Side-chain changes in an antibody Fv against a small secreted protein from Hypocreales

The surface this antibody Fv covered on its target, a small secreted protein from Hypocreales, was a patch of strands and adjoining loops where aromatic side chains lay among small and polar ones. Every structure and binding outcome here came from computed models of the complex, and none was measured.

Target sequence: MQFSKILFALAATASAAPLAAREPDWIIQGLSRTCDAQDTSCTWNFSINDQQSEPTGCVYEVHAAGGQPASRSNGGPVTCGPYTVTSGWSGQFGEGAGFTTFAVHDYARNEIGYPAFTDSEVAAGNVPDKAFHVEKTN

Starting design: VH: QITLKESGPTLVKPTQTLTLTCTFSGFSLDTAGTAVSWIRQPPGKALEWLASIGFDDRKGNNPSLKSRLTVTKDTSKNQVVLTMTNMDPVDTATYYCARSLRKGGIFTGLDVWGQGTLVTVSS VL: DIQMTQSPSSLSTSVGDRVTITCRASQGISNDLAWYQQKPGKAPKLLIYAASRLQSGVASRFSGSGSGTDFTFTISSLQPEDVATYFCQQYTRAPWTFGQGTKLEIK

This is the structural model for those sequences.
Amino acid sequence: MQFSKILFALAATASAAPLAAREPDWIIQGLSRTCDAQDTSCTWNFSINDQQSEPTGCVYEVHAAGGQPASRSNGGPVTCGPYTVTSGWSGQFGEGAGFTTFAVHDYARNEIGYPAFTDSEVAAGNVPDKAFHVEKTN
Amino acid sequence: QITLKESGPTLVKPTQTLTLTCTFSGFSLDTAGTAVSWIRQPPGKALEWLASIGFDDRKGNNPSLKSRLTVTKDTSKNQVVLTMTNMDPVDTATYYCARSLRKGGIFTGLDVWGQGTLVTVSS
Amino acid sequence: DIQMTQSPSSLSTSVGDRVTITCRASQGISNDLAWYQQKPGKAPKLLIYAASRLQSGVASRFSGSGSGTDFTFTISSLQPEDVATYFCQQYTRAPWTFGQGTKLEIK
Repeated sequence: MQFSKILFALAATASAAPLAAREPDWIIQGLSRTCDAQDTSCTWNFSINDQQSEPTGCVYEVHAAGGQPASRSNGGPVTCGPYTVTSGWSGQFGEGAGFTTFAVHDYARNEIGYPAFTDSEVAAGNVPDKAFHVEKTN
Repeated sequence: QITLKESGPTLVKPTQTLTLTCTFSGFSLDTAGTAVSWIRQPPGKALEWLASIGFDDRKGNNPSLKSRLTVTKDTSKNQVVLTMTNMDPVDTATYYCARSLRKGGIFTGLDVWGQGTLVTVSS
Repeated sequence: DIQMTQSPSSLSTSVGDRVTITCRASQGISNDLAWYQQKPGKAPKLLIYAASRLQSGVASRFSGSGSGTDFTFTISSLQPEDVATYFCQQYTRAPWTFGQGTKLEIK
């Protein structure tokens, strides 16, 4: 009986790095807004996931201002971990088409993104996680 | 680097439909908070907002003209199209398209304008 | 609709003078107000947004203030190139509305 040697061939696989992967998307997770009955104060609650570390929690209040209820008022700046966050409501498209845009800025990384949520999404609740584009500020 | 340009007919007869195209470059209408708006100015008169179209198919029309206006976009061509039906001599104006966006959560107003196109409505 | 009323309708003054133009909204608009400059045959140019924020590339002699219903636009020292029509615009709600304009001339 002949002994057969099993030869392990180590195949070195080289992956070409994708040239298009520059700023990964960030994700807004678990977004909710709770307003008091008089719409004088609303609380935003969500997490920011940069897909590189544990998600960062963010909670802050928006107050009625300038003759507008809190649900139609701007908020921030607030510090949420490495991020500075602001929010702005817009009625530019008319009644029933309102939306809020957030600015999520990591000054240390010079990265910013602008996720947006419609009044209808927020009112329906159970807002799905939303990925958003990130760009450099410099 | 950011530009907008209006194109379309400069002379239209009463009752005809006007179609104007805004071709832009240097930004994407898919960016949250970004919009393109149509504004007109009759000779020697105030500016009048006509319509806006933005990200996520957000759009609005001036209620005084709502049945006459349609605004659409073609993001593959970087174009916004205004259609205005039943033109009348009082609709003679310079028509502009202009961009707006949000910077740091703050709306900028109309920060870049096209050069405008004069549309004359006459028989 | 929110009506925007500008004052004055025209103004003639000297180079180096301080210029003040006012704008009143018929309803509260918070600070959702822009100021534009328009020269004959040209498109409007944004100068001020959010009532008081200077647009990038705009000279620091231009400024804005106010909130709610009463707004002021100021040129601290008038220059020859500032001859134009100036107008305000609210963008808090559709329809967006513009002031009628203030024609600024040098005497």

H: and L: mark the binder's heavy and light chains, and residues without a prefix belong to the target. Numbering is sequential along each chain and follows no antibody scheme.

In the starting model, H:A35, H:S52 and H:R58 gathered around F93, with H:R58 also reaching A97 and T118. H:F55 lay against F99 and A116, H:R102 against G88 and T101, and H:F107 and L:W96 against Q92. Each trial was compared with the working design, meaning the best one up to that point.

The H:A32V variant was assessed first, and it was predicted to bind less strongly than the starting design. In CDR-H1, the alanine had only grazed Y114 and A116. With valine the complex could not be modelled with confidence, so a lack of room for the branched side chain was only a possible explanation.

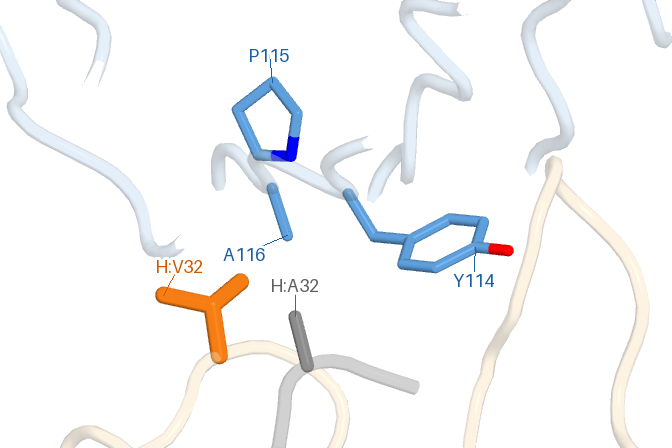
H:A32V is shown with the old side chain in gray, the new one in orange, and target residues Y114, P115 and A116 in blue. Throughout, dashed lines are the polar contacts of just the one model drawn; the text goes by what most predictions agree on, which may be fewer bonds.

For L:T92L, the computed verdict was neutral. This CDR-L3 threonine made glancing contact with Q68 and G91, and leucine did the same. The larger, greasier side chain apparently found nothing more to cover, and the working design kept its threonine.

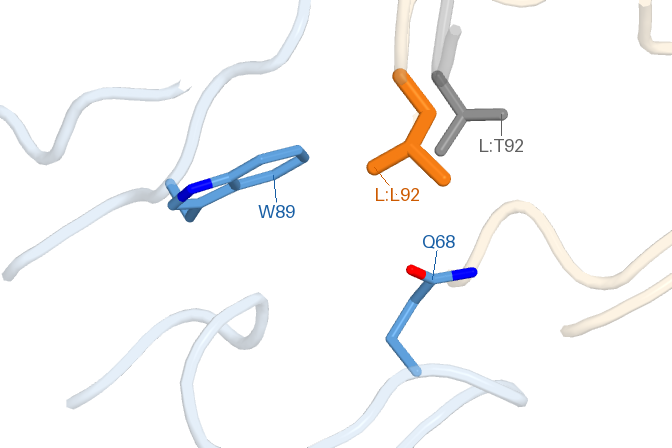
L:T92L is shown with target residues Q68 and W89.

H:K59F seemed to leave predicted affinity far lower. The lysine, in CDR-H2, had just brushed F93. An aromatic ring can pair well with a phenylalanine, but this variant had no reliable placement on the target, so there were no new contacts to explain the loss.

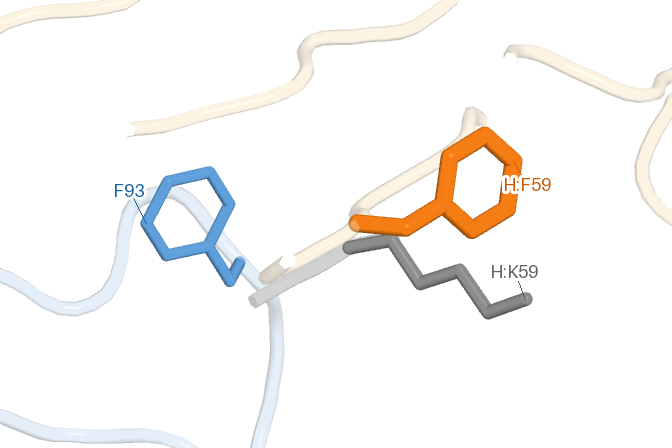
H:K59F is shown with target residue F93.

With L:T92S in place, modelled binding fell. Threonine's faint contact with Q68 and G91 gave way to an uncertain binding geometry. Since leucine had been tolerated and serine was not, some side-chain bulk may have mattered more here than the hydroxyl.

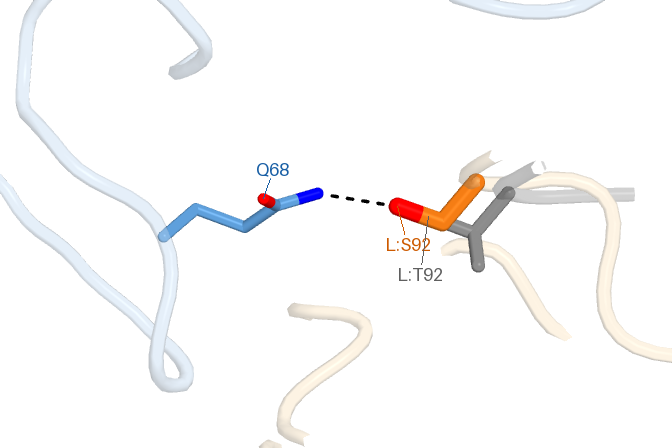
L:T92S is shown with target residue Q68.

The prediction for L:A94N was a loss. This CDR-L3 alanine had skimmed the target from G91 to G94, and the asparagine variant gave no trustworthy model of the complex. A larger, polar group may have been hard to accommodate beside that stretch. The starting sequence remained the working design.

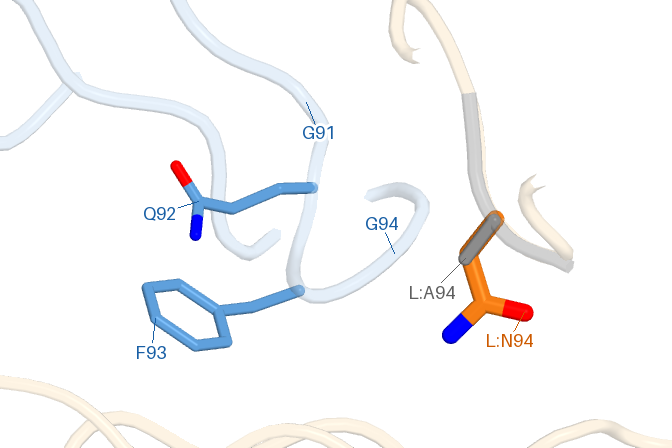
L:A94N is shown with target residues G91, Q92, F93 and G94.

When H:G54V was assessed, it was predicted to bind more strongly than the working design. The CDR-H2 glycine had hardly reached F93, whereas valine sat against the ring, and the Fv adopted a different pose. Covering an aromatic surface with a compact hydrophobic side chain was a plausible source of the gain, though the new pose may also have contributed. The change was carried forward.

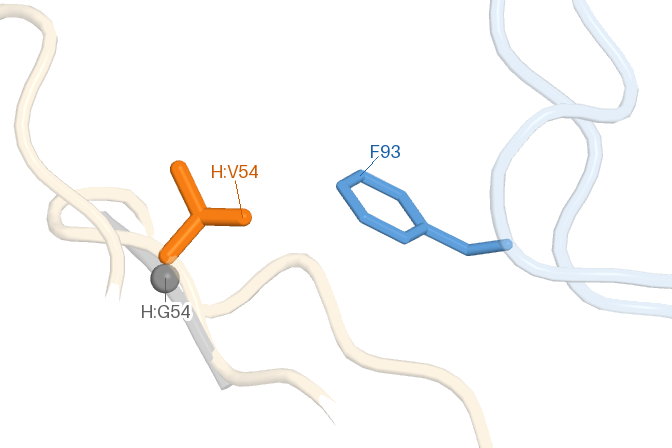
H:G54V is shown with target residue F93, with the old binder laid onto the new pose.

L:A94S drew a computed verdict of a loss. In the new working design, the alanine rested against F93 and made a backbone-to-backbone hydrogen bond with Q92. Serine kept these and added a backbone bond with G91 as the pose shifted, so the contacts alone did not explain the result. As with asparagine, the cost may have come from placing a polar side chain near F93.

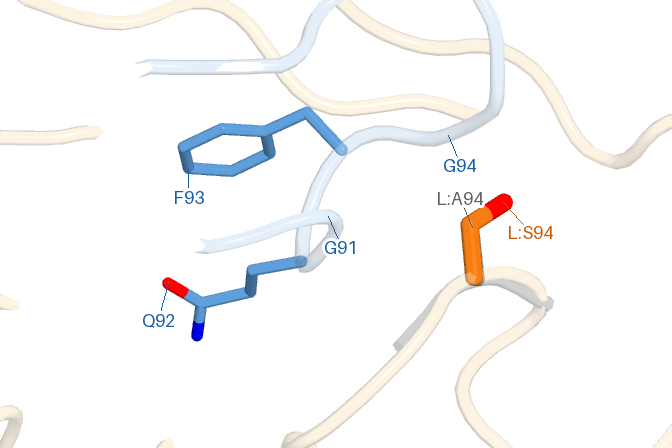
L:A94S is shown with target residues G91 through G94, with the old binder laid onto the new pose.

H:R58L appeared to leave predicted affinity higher. The CDR-H2 arginine had lain across F93, F99 and T118, while leucine settled against A97, F99 and T118. The pose shifted, bringing H:A32 onto P115 and A116 and H:A35 onto F93, at the expense of a hydrogen bond from the L:Y91 backbone to Q92. Leucine probably suited this largely nonpolar patch because it could cover it without drawing a charge out of water. It joined H:G54V in the working design.

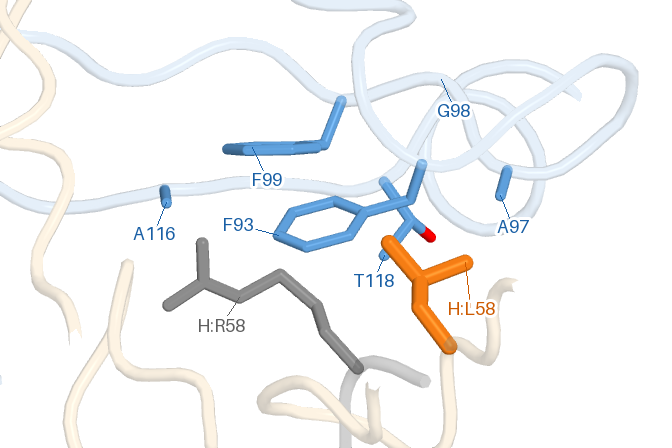
H:R58L is shown with target residues including F93, A97, F99 and T118.

With H:R102E in place, modelled binding fell sharply. The CDR-H3 arginine had pressed against S90 and F99 and hydrogen-bonded to Q92. Glutamate retained only the contact with F99. Being shorter, oppositely charged and unable to donate a hydrogen bond, it was presumably a poor substitute among these polar neighbours.

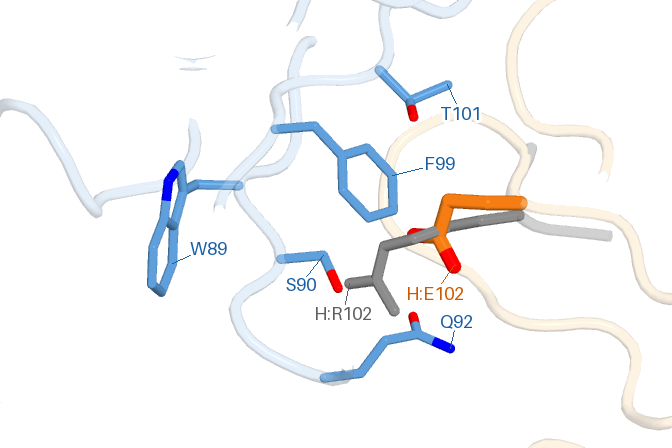
H:R102E is shown with target residues W89, S90, Q92, F99 and T101.

The prediction for H:F55L was a large loss. The CDR-H2 phenylalanine had spanned F99, A116 and T118, but leucine met the target's L10 instead, in a shifted pose. H:L58 picked up F93, while H:A32 came away from P115 and A116 and H:A35 from F93. This suggested that the broad ring helped seat the heavy chain, a job that a smaller hydrophobic side chain could not take over.

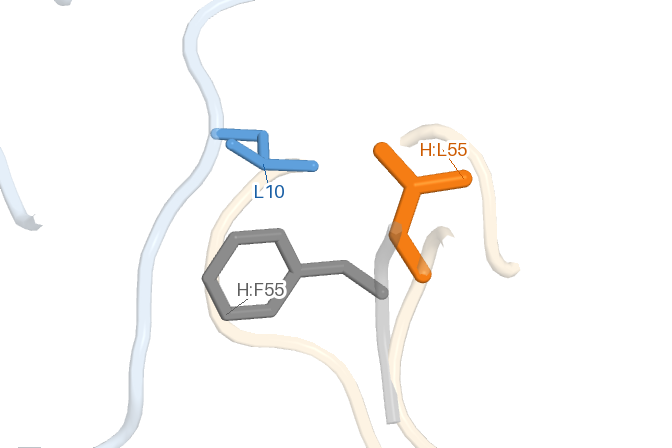
H:F55L is shown with target residue L10, with the old binder laid onto the new pose.

On assessment, the H:R102H variant was predicted to bind far more strongly than the working design. Histidine kept arginine's contacts with S90 and F99, added packing against T101, and hydrogen-bonded to T101 in place of Q92. The H:G105 backbone also gained a hydrogen bond to T101, while H:K103 lost its salt bridge with E135. A compact ring that could both pack and hydrogen-bond seemed to fit CDR-H3 more closely to this strand. Histidine is usually neutral, so glutamate's poor showing was probably about more than losing a positive charge. The change was carried forward.

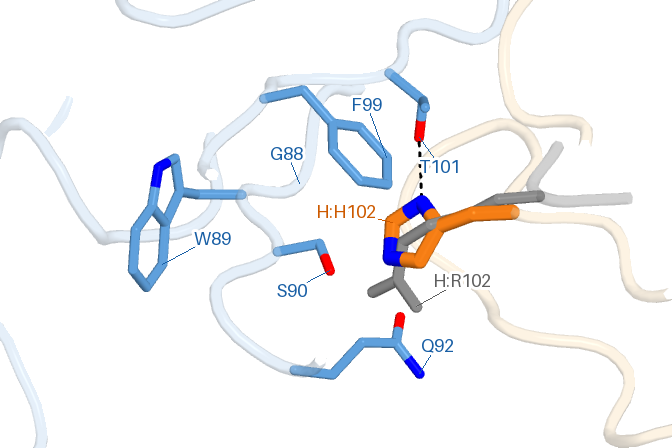
H:R102H is shown with target residues including S90, Q92, F99 and T101.

For H:G105L, the computed verdict was a loss. Leucine traded this CDR-H3 glycine's backbone hydrogen bond to T101 for packing against N74 and G88. Elsewhere, H:H102 gained a hydrogen bond to Q92, H:K103 regained its salt bridge with E135, and L:A94 closed onto F93. The bond to T101, or a loop shape that glycine allowed, was apparently worth more than those additions.

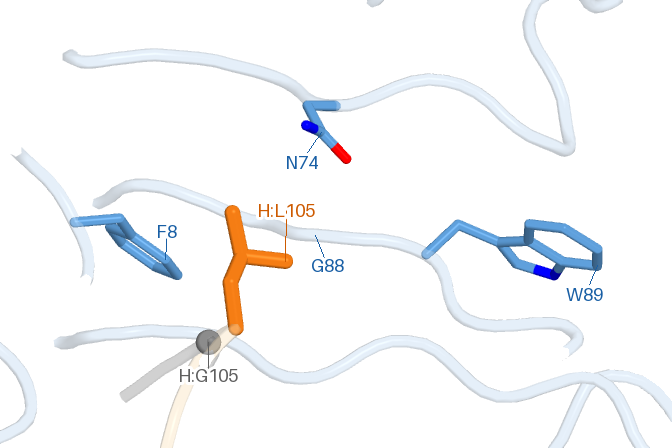
H:G105L is shown with target residues F8, N74, G88 and W89, with the old binder laid onto the new pose.

H:G60A seemed to leave predicted affinity lower. The CDR-H2 glycine had been at the fringe of F93, and in the variant both the new alanine and L:A94 lay against that residue. These contacts did not account for the loss, but they showed that extra packing around F93 was not always rewarded.

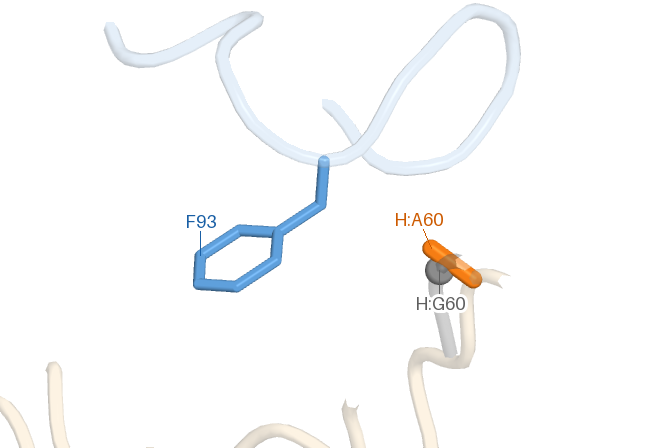
H:G60A is shown with target residue F93.

With H:G33S in place, modelled binding dropped steeply. The CDR-H1 glycine had lightly touched T101 and A116, whereas serine made no consistent contact with the target. The pose shifted, so that H:F55 met F117, H:I106 met Q92 and H:D56 formed a salt bridge with K130. Meanwhile H:A32 lost P115, H:A35 lost F93 and H:D56 lost T118. Even a small side chain here may have disturbed the loop or its close approach to the target.

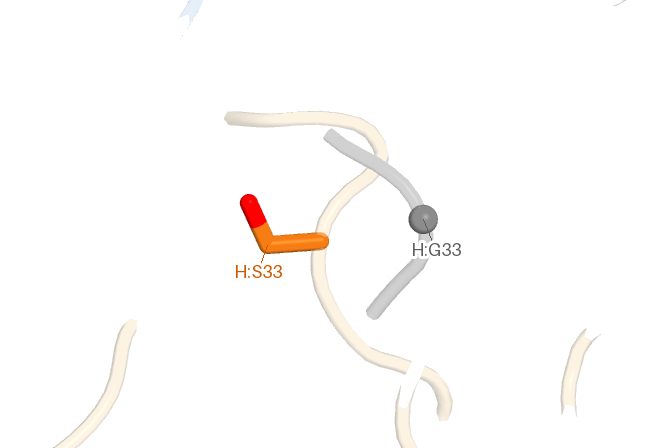
H:G33S is shown with the old binder laid onto the new pose and no target residue near enough to draw.

The prediction for H:A32M was a large loss. Methionine kept alanine's contacts with P115 and A116 and extended to K130 and F132. However, H:A35 parted from F93, H:D56 from T118 and H:H102 from S90. Taken with the valine result, this suggested that extra bulk at this position compromised the fit elsewhere.

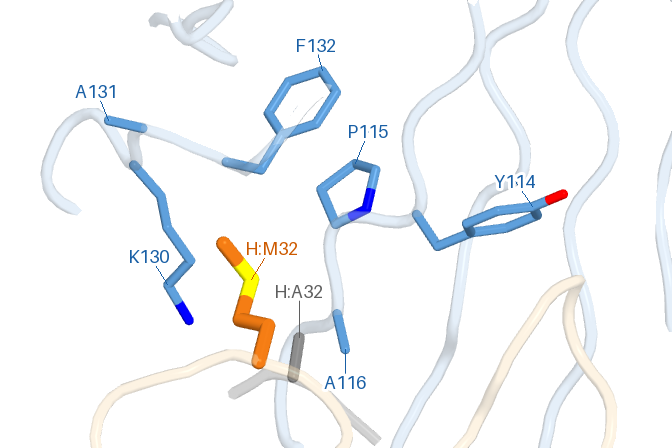
H:A32M is shown with target residues including P115, A116, K130 and F132.

The best design of the series was H:G54V/H:R58L/H:R102H. It was predicted to bind far better than the start, and its interface was modelled with confidence.

Final design: VH: QITLKESGPTLVKPTQTLTLTCTFSGFSLDTAGTAVSWIRQPPGKALEWLASIVFDDLKGNNPSLKSRLTVTKDTSKNQVVLTMTNMDPVDTATYYCARSLHKGGIFTGLDVWGQGTLVTVSS VL: DIQMTQSPSSLSTSVGDRVTITCRASQGISNDLAWYQQKPGKAPKLLIYAASRLQSGVASRFSGSGSGTDFTFTISSLQPEDVATYFCQQYTRAPWTFGQGTKLEIK

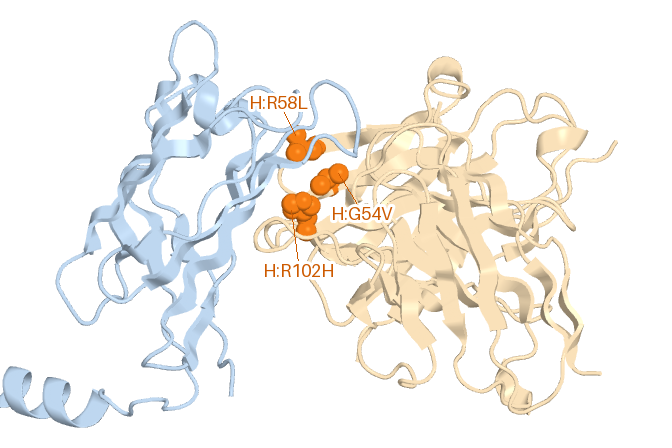
The whole final complex is shown with the target in pale blue, the binder in pale orange, and the side chains that differ from the start as orange spheres.

Overall, the predictions favored hydrophobic CDR-H2 side chains over the target's F93 and F99. That meant valine at H:54 against F93, alongside H:A35 and H:S52, phenylalanine at H:55 across F99, A116 and T118, and leucine at H:58 against A97, F99 and T118. At the polar part of the site they favored well-placed hydrogen bonds. Histidine at H:102 and the backbones of H:G104 and H:G105 engaged T101, while L:A94 and L:W96 bonded to the backbone of Q92 and H:F107 rested against that residue.

The predictions also favored keeping several small residues small, with alanine at H:32 and L:94 and glycine at H:33, H:60 and H:105. Besides enlarging those, the changes to avoid were leucine at H:55, glutamate at H:102, phenylalanine at H:59 and serine at L:92. In these models, reaching additional target residues did not make up for loosening the fit around F93, F99 and T101.